Mutating a nanobody against ribosomal protein bL21

The target is the large ribosomal subunit protein bL21 from an unclassified Candidatus Saccharibacteria organism, modelled with this sequence: MADKTTKKAVIATGGKQYLVSEGETLLVELLTPAKDASFEALMVIDGDNVTVGAPIVEGVKVTADITEQVVKADKITAIRYKAKKRVHKTKGHRQRHTQIKITKIS

The starting binder is a nanobody (VHH): QVQLQESGGGLVQAGGSLRLSCVASGRTISDYAMVWFRQAPGKERKFVAAILGDSTVYAESVKGRFTISRDNAKNTVHLQMNSLKPEDTAVYYCHSLIGYPYGNYWGKGTQVTVSS

The two are predicted to dock like this:
């Protein structure tokens, strides 16, 4: 059997779950400042082979680089006018995320 | 307490279609992975499909024939099964890791029988 794998894992952080692959960039709930992060896997999907955690899959870690520590989520206010950055936002939001890039599912 | 209940199974001829549903109660499923497994008589339980958010994953044996989807308003996950084969005969189980702390939740299963 060939080893071409699209291994994926389900991780949980900040009360949410994410289905991730190596090399994927995603936004997660704000993390403590660091260069990188490590997560337990709730499930590992490796082709047709699926390991379900009880609730954690023992011996599997999902590692990631933190590529942007703080990314703000904005509500879209639709004043599409442009020439310069001219935006009339009705409010700032406090919803903050961390951008990560998955480096390894092992 | 989370409960998962499957429905939609039955007897169908090869080439036919069925649509399975898994209704969750006790927790909203929108932020959790939902998975279908199946178990043929005398065999171990095998992965069929998973959905989380807009992402889906399928076993090779069902790609192109089965579609997993969810309806968050009804707290339900569906499995549309087309071009059914006798090899698809199994009890189909819905599974998720929902709640805090995360628990392993399984439905009781729904029988799908595909006659040749």
């Amino acid at each position: 059997m060939a080893d071409k794998t699209t291994k994926k894992a389900v991780i949980a952080t900040g009360g949410k779950q994410y289905l991730v692959s190596e090399g994927e960039t995603l936004l997660v709930e704000l993390l403590t400042p660091a260069k990188d992060a490590s997560f337990e896997a709730l499930m590992v999907i490796d082709g047709d082979n699926v390991t379900v955690g009880a609730p954690i899959v023992e011996g599997v870690k999902v590692t990631a680089d933190i590529t942007e520590q703080v990314v703000k989520a904005d509500k879209i206010t639709a004043i599409r006018y442009k020439a310069k950055k001219r935006v009339h936002k009705t409010k700032g939001h406090r919803q903050r995320h961390t951008q990560i890039k998955i480096t390894k599912i092992s | 307490q989370v409960q998962l209940q499957e429905s939609g199974g039955g007897l169908v001829q090869a080439g036919g279609s069925l649509r399975l549903s898994c209704v969750a109660s006790g927790r909203t499923i929108s932020d959790y992975a939902m998975v279908w497994f199946r178990q043929a008589p005398g065999k171990e339980r095998k992965f069929v499909a998973a959905i989380l958010g807009d992402s889906t994953v399928y076993a090779e044996s069902v790609k192109g024939r089965f579609t997993i989807s969810r309806d968050n308003a009804k707290n339900t996950v569906h499995l549309q099964m087309n071009s059914l084969k006798p090899e698809d005969t199994a009890v189909y189980y819905c599974h998720s890791l929902i709640g805090y702390p995360y628990g392993n939740y399984w439905g009781k299963g729904t029988q799908v029988t595909v006659s040749s």

Residues are numbered sequentially along each chain, not by an antibody scheme. The site on the target comprises strand residues K8, V10, G15 to L19, L42, M43, I45, V50 and V52, together with loop residues G47, D48 and G53 to P55. Much of it is nonpolar, with Q17 offering hydrogen bonds. The nanobody meets it with all three CDR loops and with framework residues F37, F47 and E60. All structures and binding effects described here are computed, and none has been tested by experiment. Each round mutates the running best and is compared with it.

1. L52W, in CDR2, ranks worse than the starting design. The binder's leucine packs against target Q17, Y18 and L19; tryptophan keeps these partners and adds a hydrogen bond to the Q17 backbone. Nearby, binder D31 gains contacts with target K16 and Q17, while binder A33 loses its backbone hydrogen bond to Q17. The large ring may fit only by shifting the neighbouring loop, and leucine is retained.

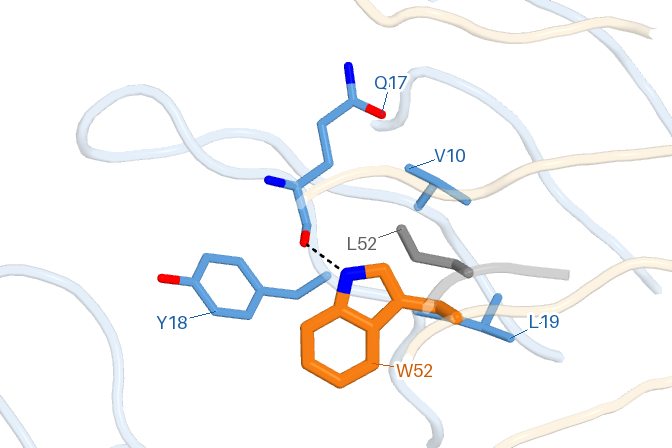
L52W beside target V10, Q17, Y18 and L19, with the old side chain in gray, the new one in orange and target residues in blue. The close-ups each come from a single predicted structure, whose polar contacts are dashed; a bond that most other predictions lack is treated as absent in the text.

2. H95Y and L97E, both in CDR3, together give a predicted gain. Binder H95 touches only target V52, whereas tyrosine also reaches M43, plausibly covering this nonpolar patch more fully. Glutamate at 97 preserves the leucine's backbone hydrogen bond to target Q17 and its packing on L42, and adds contact with P55. Neither mutation can be credited alone, and both enter the running best.

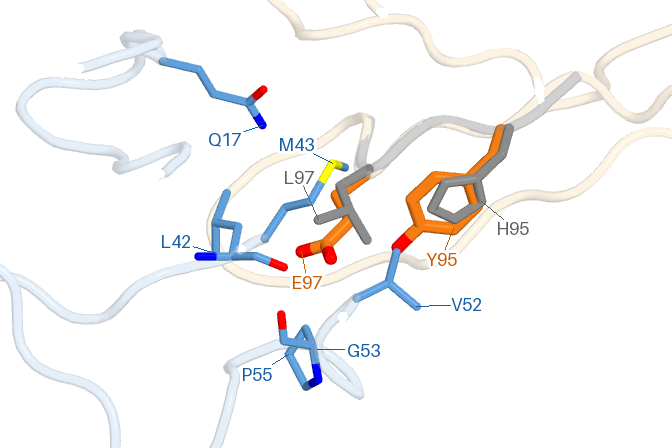
H95Y and L97E with target Q17, L42, M43, V52, G53 and P55.

3. L52V, in CDR2, is predicted to boost binding and is carried forward. The binder's valine lies against the same target residues as leucine did, Q17, Y18 and L19, so the contacts alone do not explain the gain. A shorter nonpolar side chain may sit against this strand with less crowding.

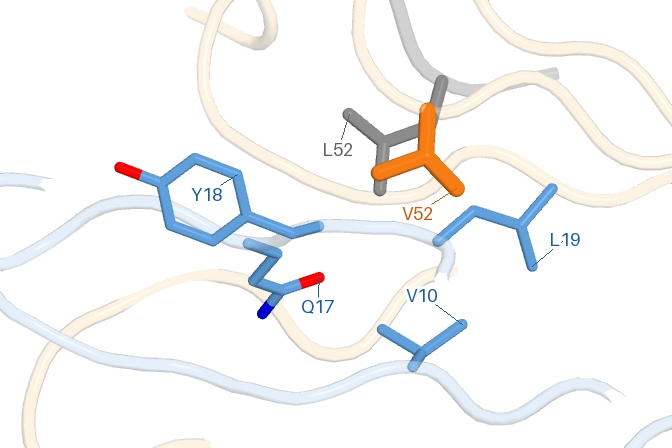
L52V with target V10, Q17, Y18 and L19.

4. E97S, in CDR3, leaves the ranking about the same. Serine gives up the glutamate's packing on target L42 and P55 but keeps the hydrogen bond to Q17, which comes from the binder's main chain. The charge and reach of this side chain therefore seem to matter little. The running best keeps E97.

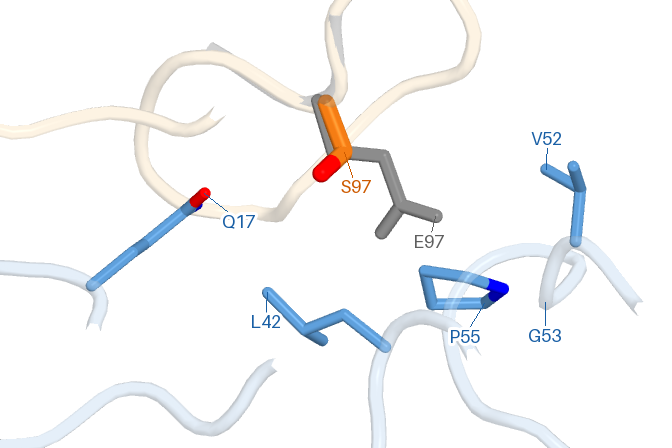
E97S with target Q17, L42, V52, G53 and P55.

5. V52D in CDR2, combined with Y102L in CDR3, ranks far worse. Beforehand, binder V52 rests on target Q17, Y18 and L19, and binder Y102 on target A12; afterwards, the complex cannot be modelled with confidence. Burying a carboxylate against a largely nonpolar surface is a plausible cause, although this round cannot separate the mutations. The pair is dropped.

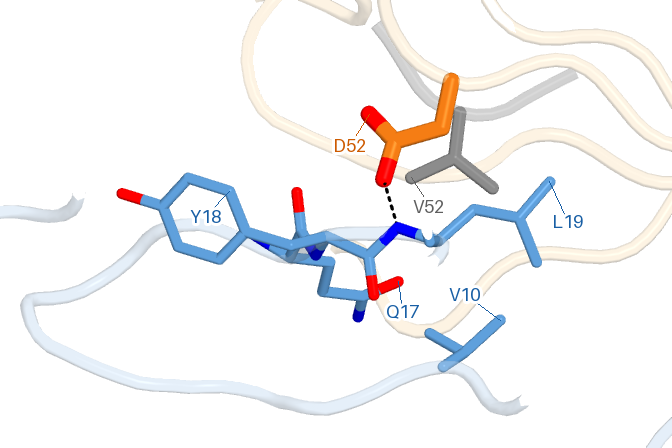
V52D, one of the two mutations, with target V10, Q17, Y18 and L19.

6. D31S in CDR1 and Y102T in CDR3 make no appreciable predicted difference. Like aspartate, serine at 31 packs on target K16 and pairs its backbone with that of Q17. The short threonine loses the tyrosine's contact with target A12 and finds no stable replacement, but binder Y100 now touches A12, which may compensate. Neither mutation is kept.

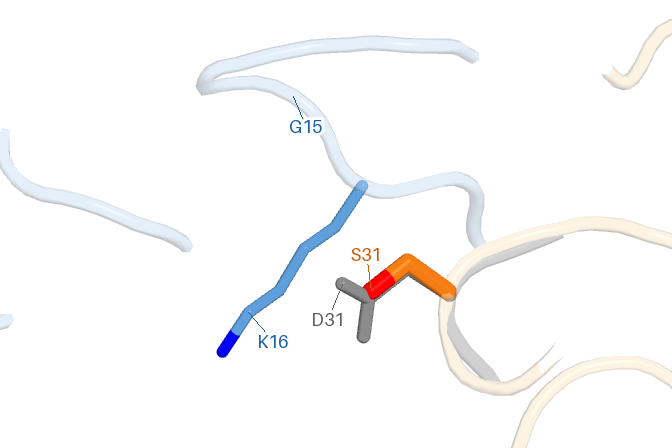
D31S, one of the two mutations, with target G15 and K16.

7. S55W and V57E, both in CDR2, produce a predicted loss. Binder S55 packs on target L19, whereas tryptophan contacts R80 instead. Binder V57 touches target K8, L19 and I45, of which glutamate retains only K8. The lost nonpolar packing probably outweighs any benefit of placing an acid near the lysine, though each mutation's share is unknown. Both are discarded.

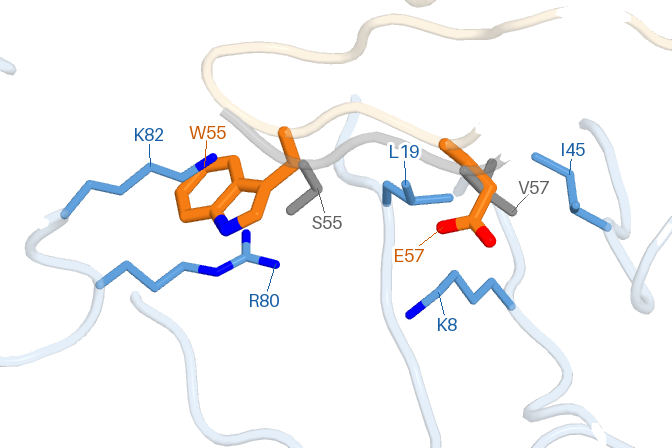
S55W and V57E with target K8, L19, I45, R80 and K82.

8. V52W, in CDR2, is predicted to diminish binding sharply. The binder's valine fits against target Q17, Y18 and L19, but with tryptophan no reliable bound arrangement emerges. As in round 1, the likely difficulty is too much bulk for the space, and this time the penalty is larger. Valine stays.

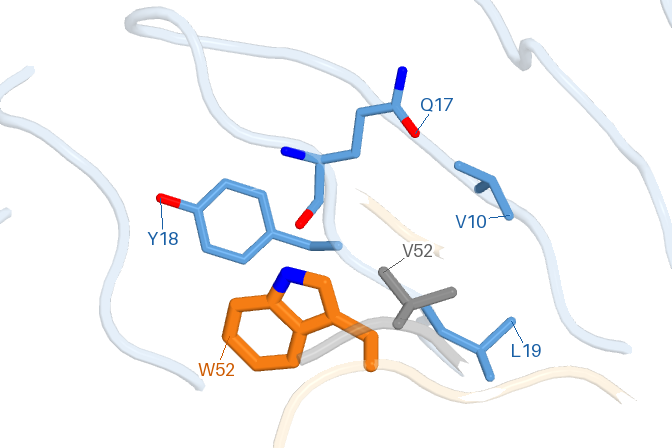
V52W with target V10, Q17, Y18 and L19.

9. T56S, in CDR2, ranks level with the running best. Threonine and serine both only graze target L19, so removing a methyl group here changes little at the interface. T56 remains.

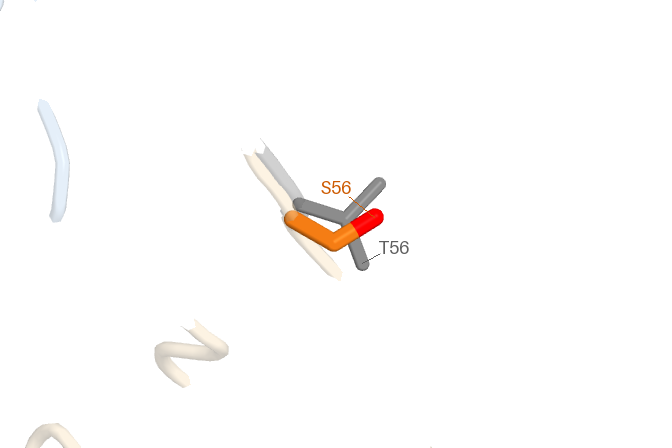
T56S, with no target residue close enough to be drawn.

10. V35I, in CDR1, ranks worse and is not adopted. Both side chains pack on target M43, and binder Y100 gains a contact with target A12, so no missing interaction accounts for the loss. One possibility is that valine already fills the space beside M43, leaving little room for another carbon.

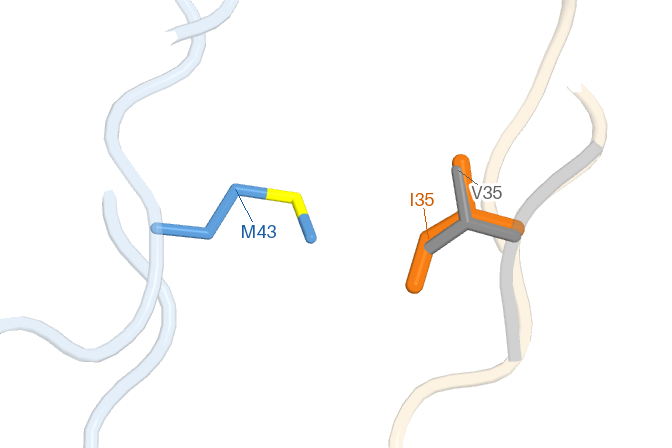
V35I with target M43.

11. A33S, in CDR1, brings a predicted loss. The binder's alanine packs on target V10 and forms a backbone hydrogen bond to Q17. Serine keeps that bond and adds another to Q17 through its hydroxyl, but no longer packs on V10. The extra bond apparently does not repay the lost nonpolar contact and the cost of taking a hydroxyl out of water. Alanine is kept.

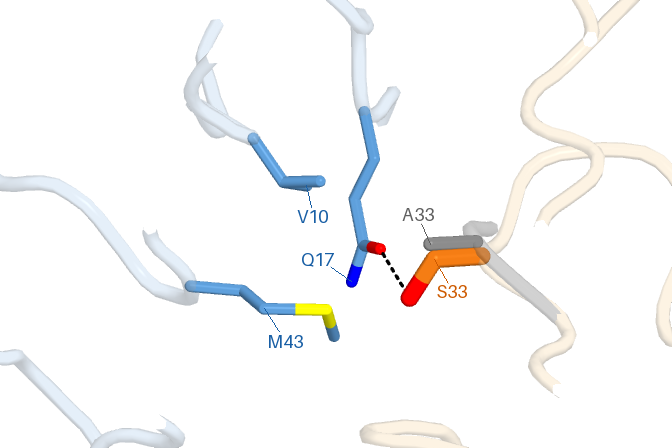
A33S with target V10, Q17 and M43.

12. Y102L, in CDR3, ranks better and joins the running best. Tyrosine touches target A12, whereas leucine settles against L42 and P55, a nonpolar surface that appears to suit a branched aliphatic side chain. Since Y102L is favorable alone, V52D becomes the likely cause of the large loss in round 5.

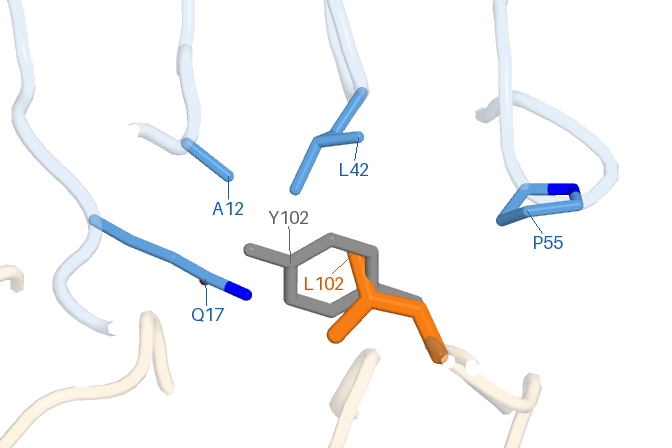
Y102L with target A12, Q17, L42 and P55.

13. With V52Y in CDR2 and Y95W in CDR3, the design ranks far worse. In the running best, binder V52 lies on target Q17, Y18 and L19, and binder Y95 on target M43 and V52; the double mutant yields no trustworthy model of the complex. A large ring at binder position 52 would fit the earlier signs of crowding, but the effect of W95 is unresolved. Neither is carried forward.

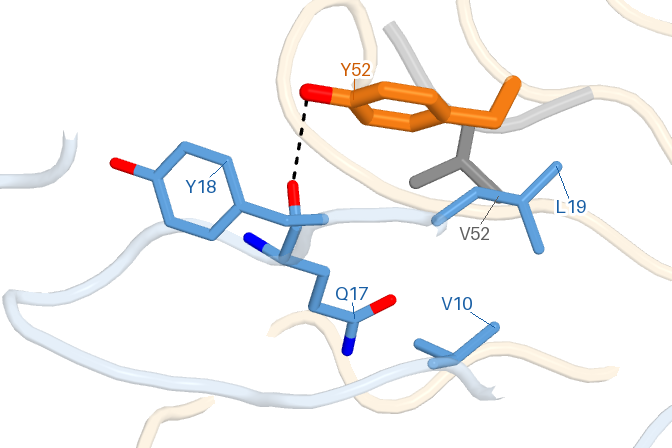
V52Y, one of the two mutations, with target V10, Q17, Y18 and L19.

14. N104S, in CDR3, is predicted to leave binding essentially unchanged. Serine preserves the asparagine's hydrogen bond to the backbone of target G53 but loses its packing on A54, while binder Y95 gains its own hydrogen bond to the G53 backbone. Either small polar residue seems adequate beside this target loop, and N104 stays.

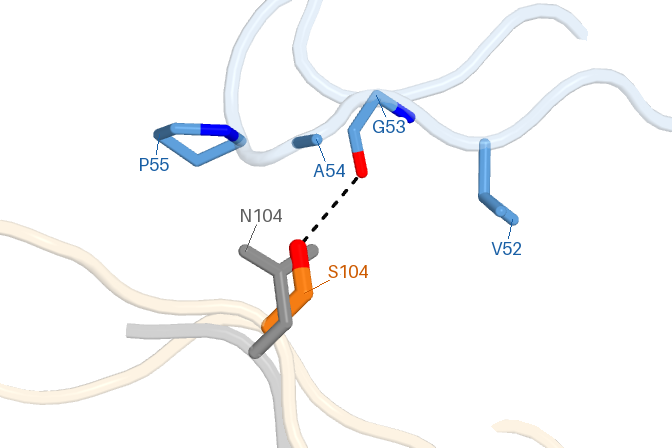
N104S with target V52, G53, A54 and P55.

15. Y32E in CDR1, paired with N104S in CDR3, also ranks about the same. Glutamate packs on target Q17 as tyrosine did, and the changes around target G53 and A54 repeat those of round 14. Elsewhere, binder D31 loses its backbone bond to target Q17, binder F47 its contact with I45, and binder V57 its contact with L19. The contacts do not explain why these losses are tolerated, but the aromatic ring at 32 appears dispensable. The running best is unchanged.

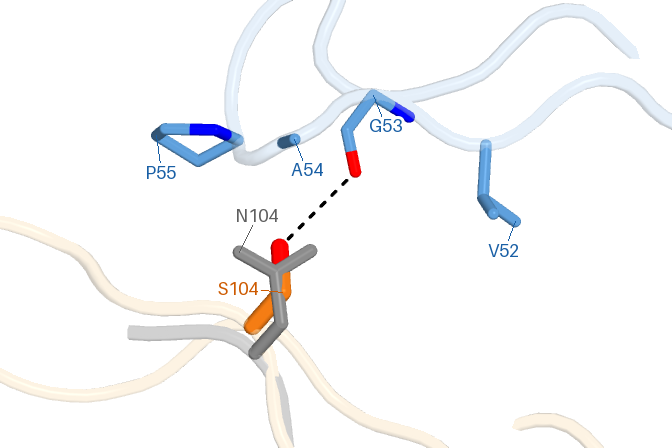
N104S, one of the two mutations, with target V52, G53, A54 and P55.

16. D31S alone, in CDR1, gives neither a predicted gain nor a predicted loss. Packing on target K16 and the backbone pairing with Q17 both persist, suggesting that the aspartate's charge contributes little despite the neighbouring lysine. D31 is retained.

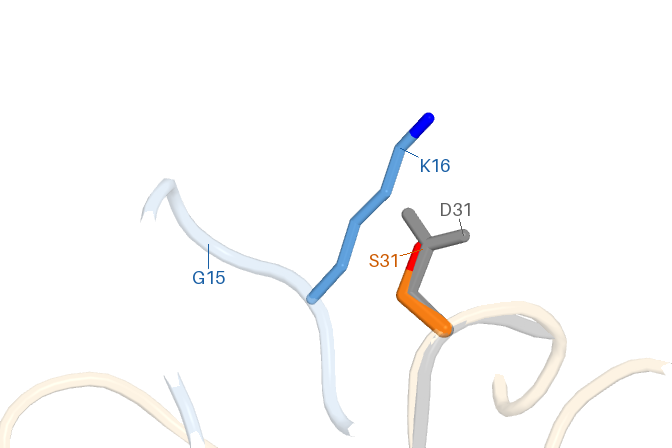
D31S with target G15 and K16.

The best design overall is the one from round 12, carrying L52V, H95Y, L97E and Y102L. It ranks far better than the start, and its interface is predicted with confidence. Its sequence is: QVQLQESGGGLVQAGGSLRLSCVASGRTISDYAMVWFRQAPGKERKFVAAIVGDSTVYAESVKGRFTISRDNAKNTVHLQMNSLKPEDTAVYYCYSEIGYPLGNYWGKGTQVTVSS

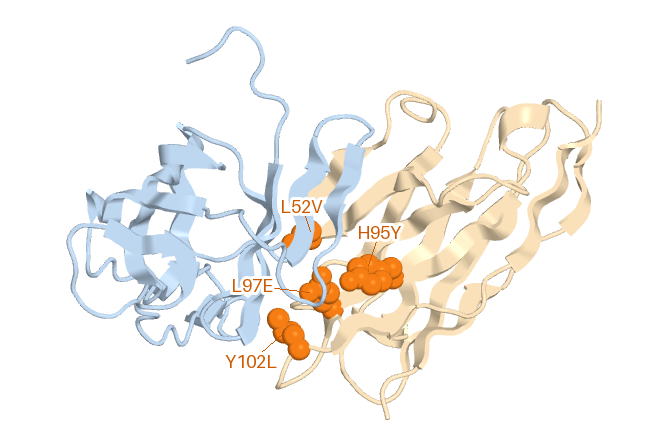
The whole final complex, with the target in pale blue, the binder in pale orange and side chains that differ from the start as orange spheres.

The predictions favor a binder that lays compact nonpolar side chains on this target's strands while hydrogen bonding to Q17 through its main chain, here at positions 31, 33 and 97. Binder position 52 does best with valine against target Q17 to L19. Alanine is preferred to serine at 33, over target V10, and valine to isoleucine at 35, over M43. Leucine at 102 suits target L42 and P55. Tyrosine at 95, covering target M43 and V52, is favored, though its gain is seen only together with L97E. Binder V57 and the unvaried framework residues F37 and F47 complete the modelled nonpolar cover of target L19, I45, V50 and V52.

Positions 31, 32, 56, 97 and 104 tolerate the polar alternatives tried, without predicted gain. The models argue against large rings, and probably negative charge, at binder position 52, and against the bulky and charged pairing of W55 with E57. An added hydrogen bond is not in itself a reason to accept a mutation, since on this surface the predictions appear to reward close nonpolar fit more.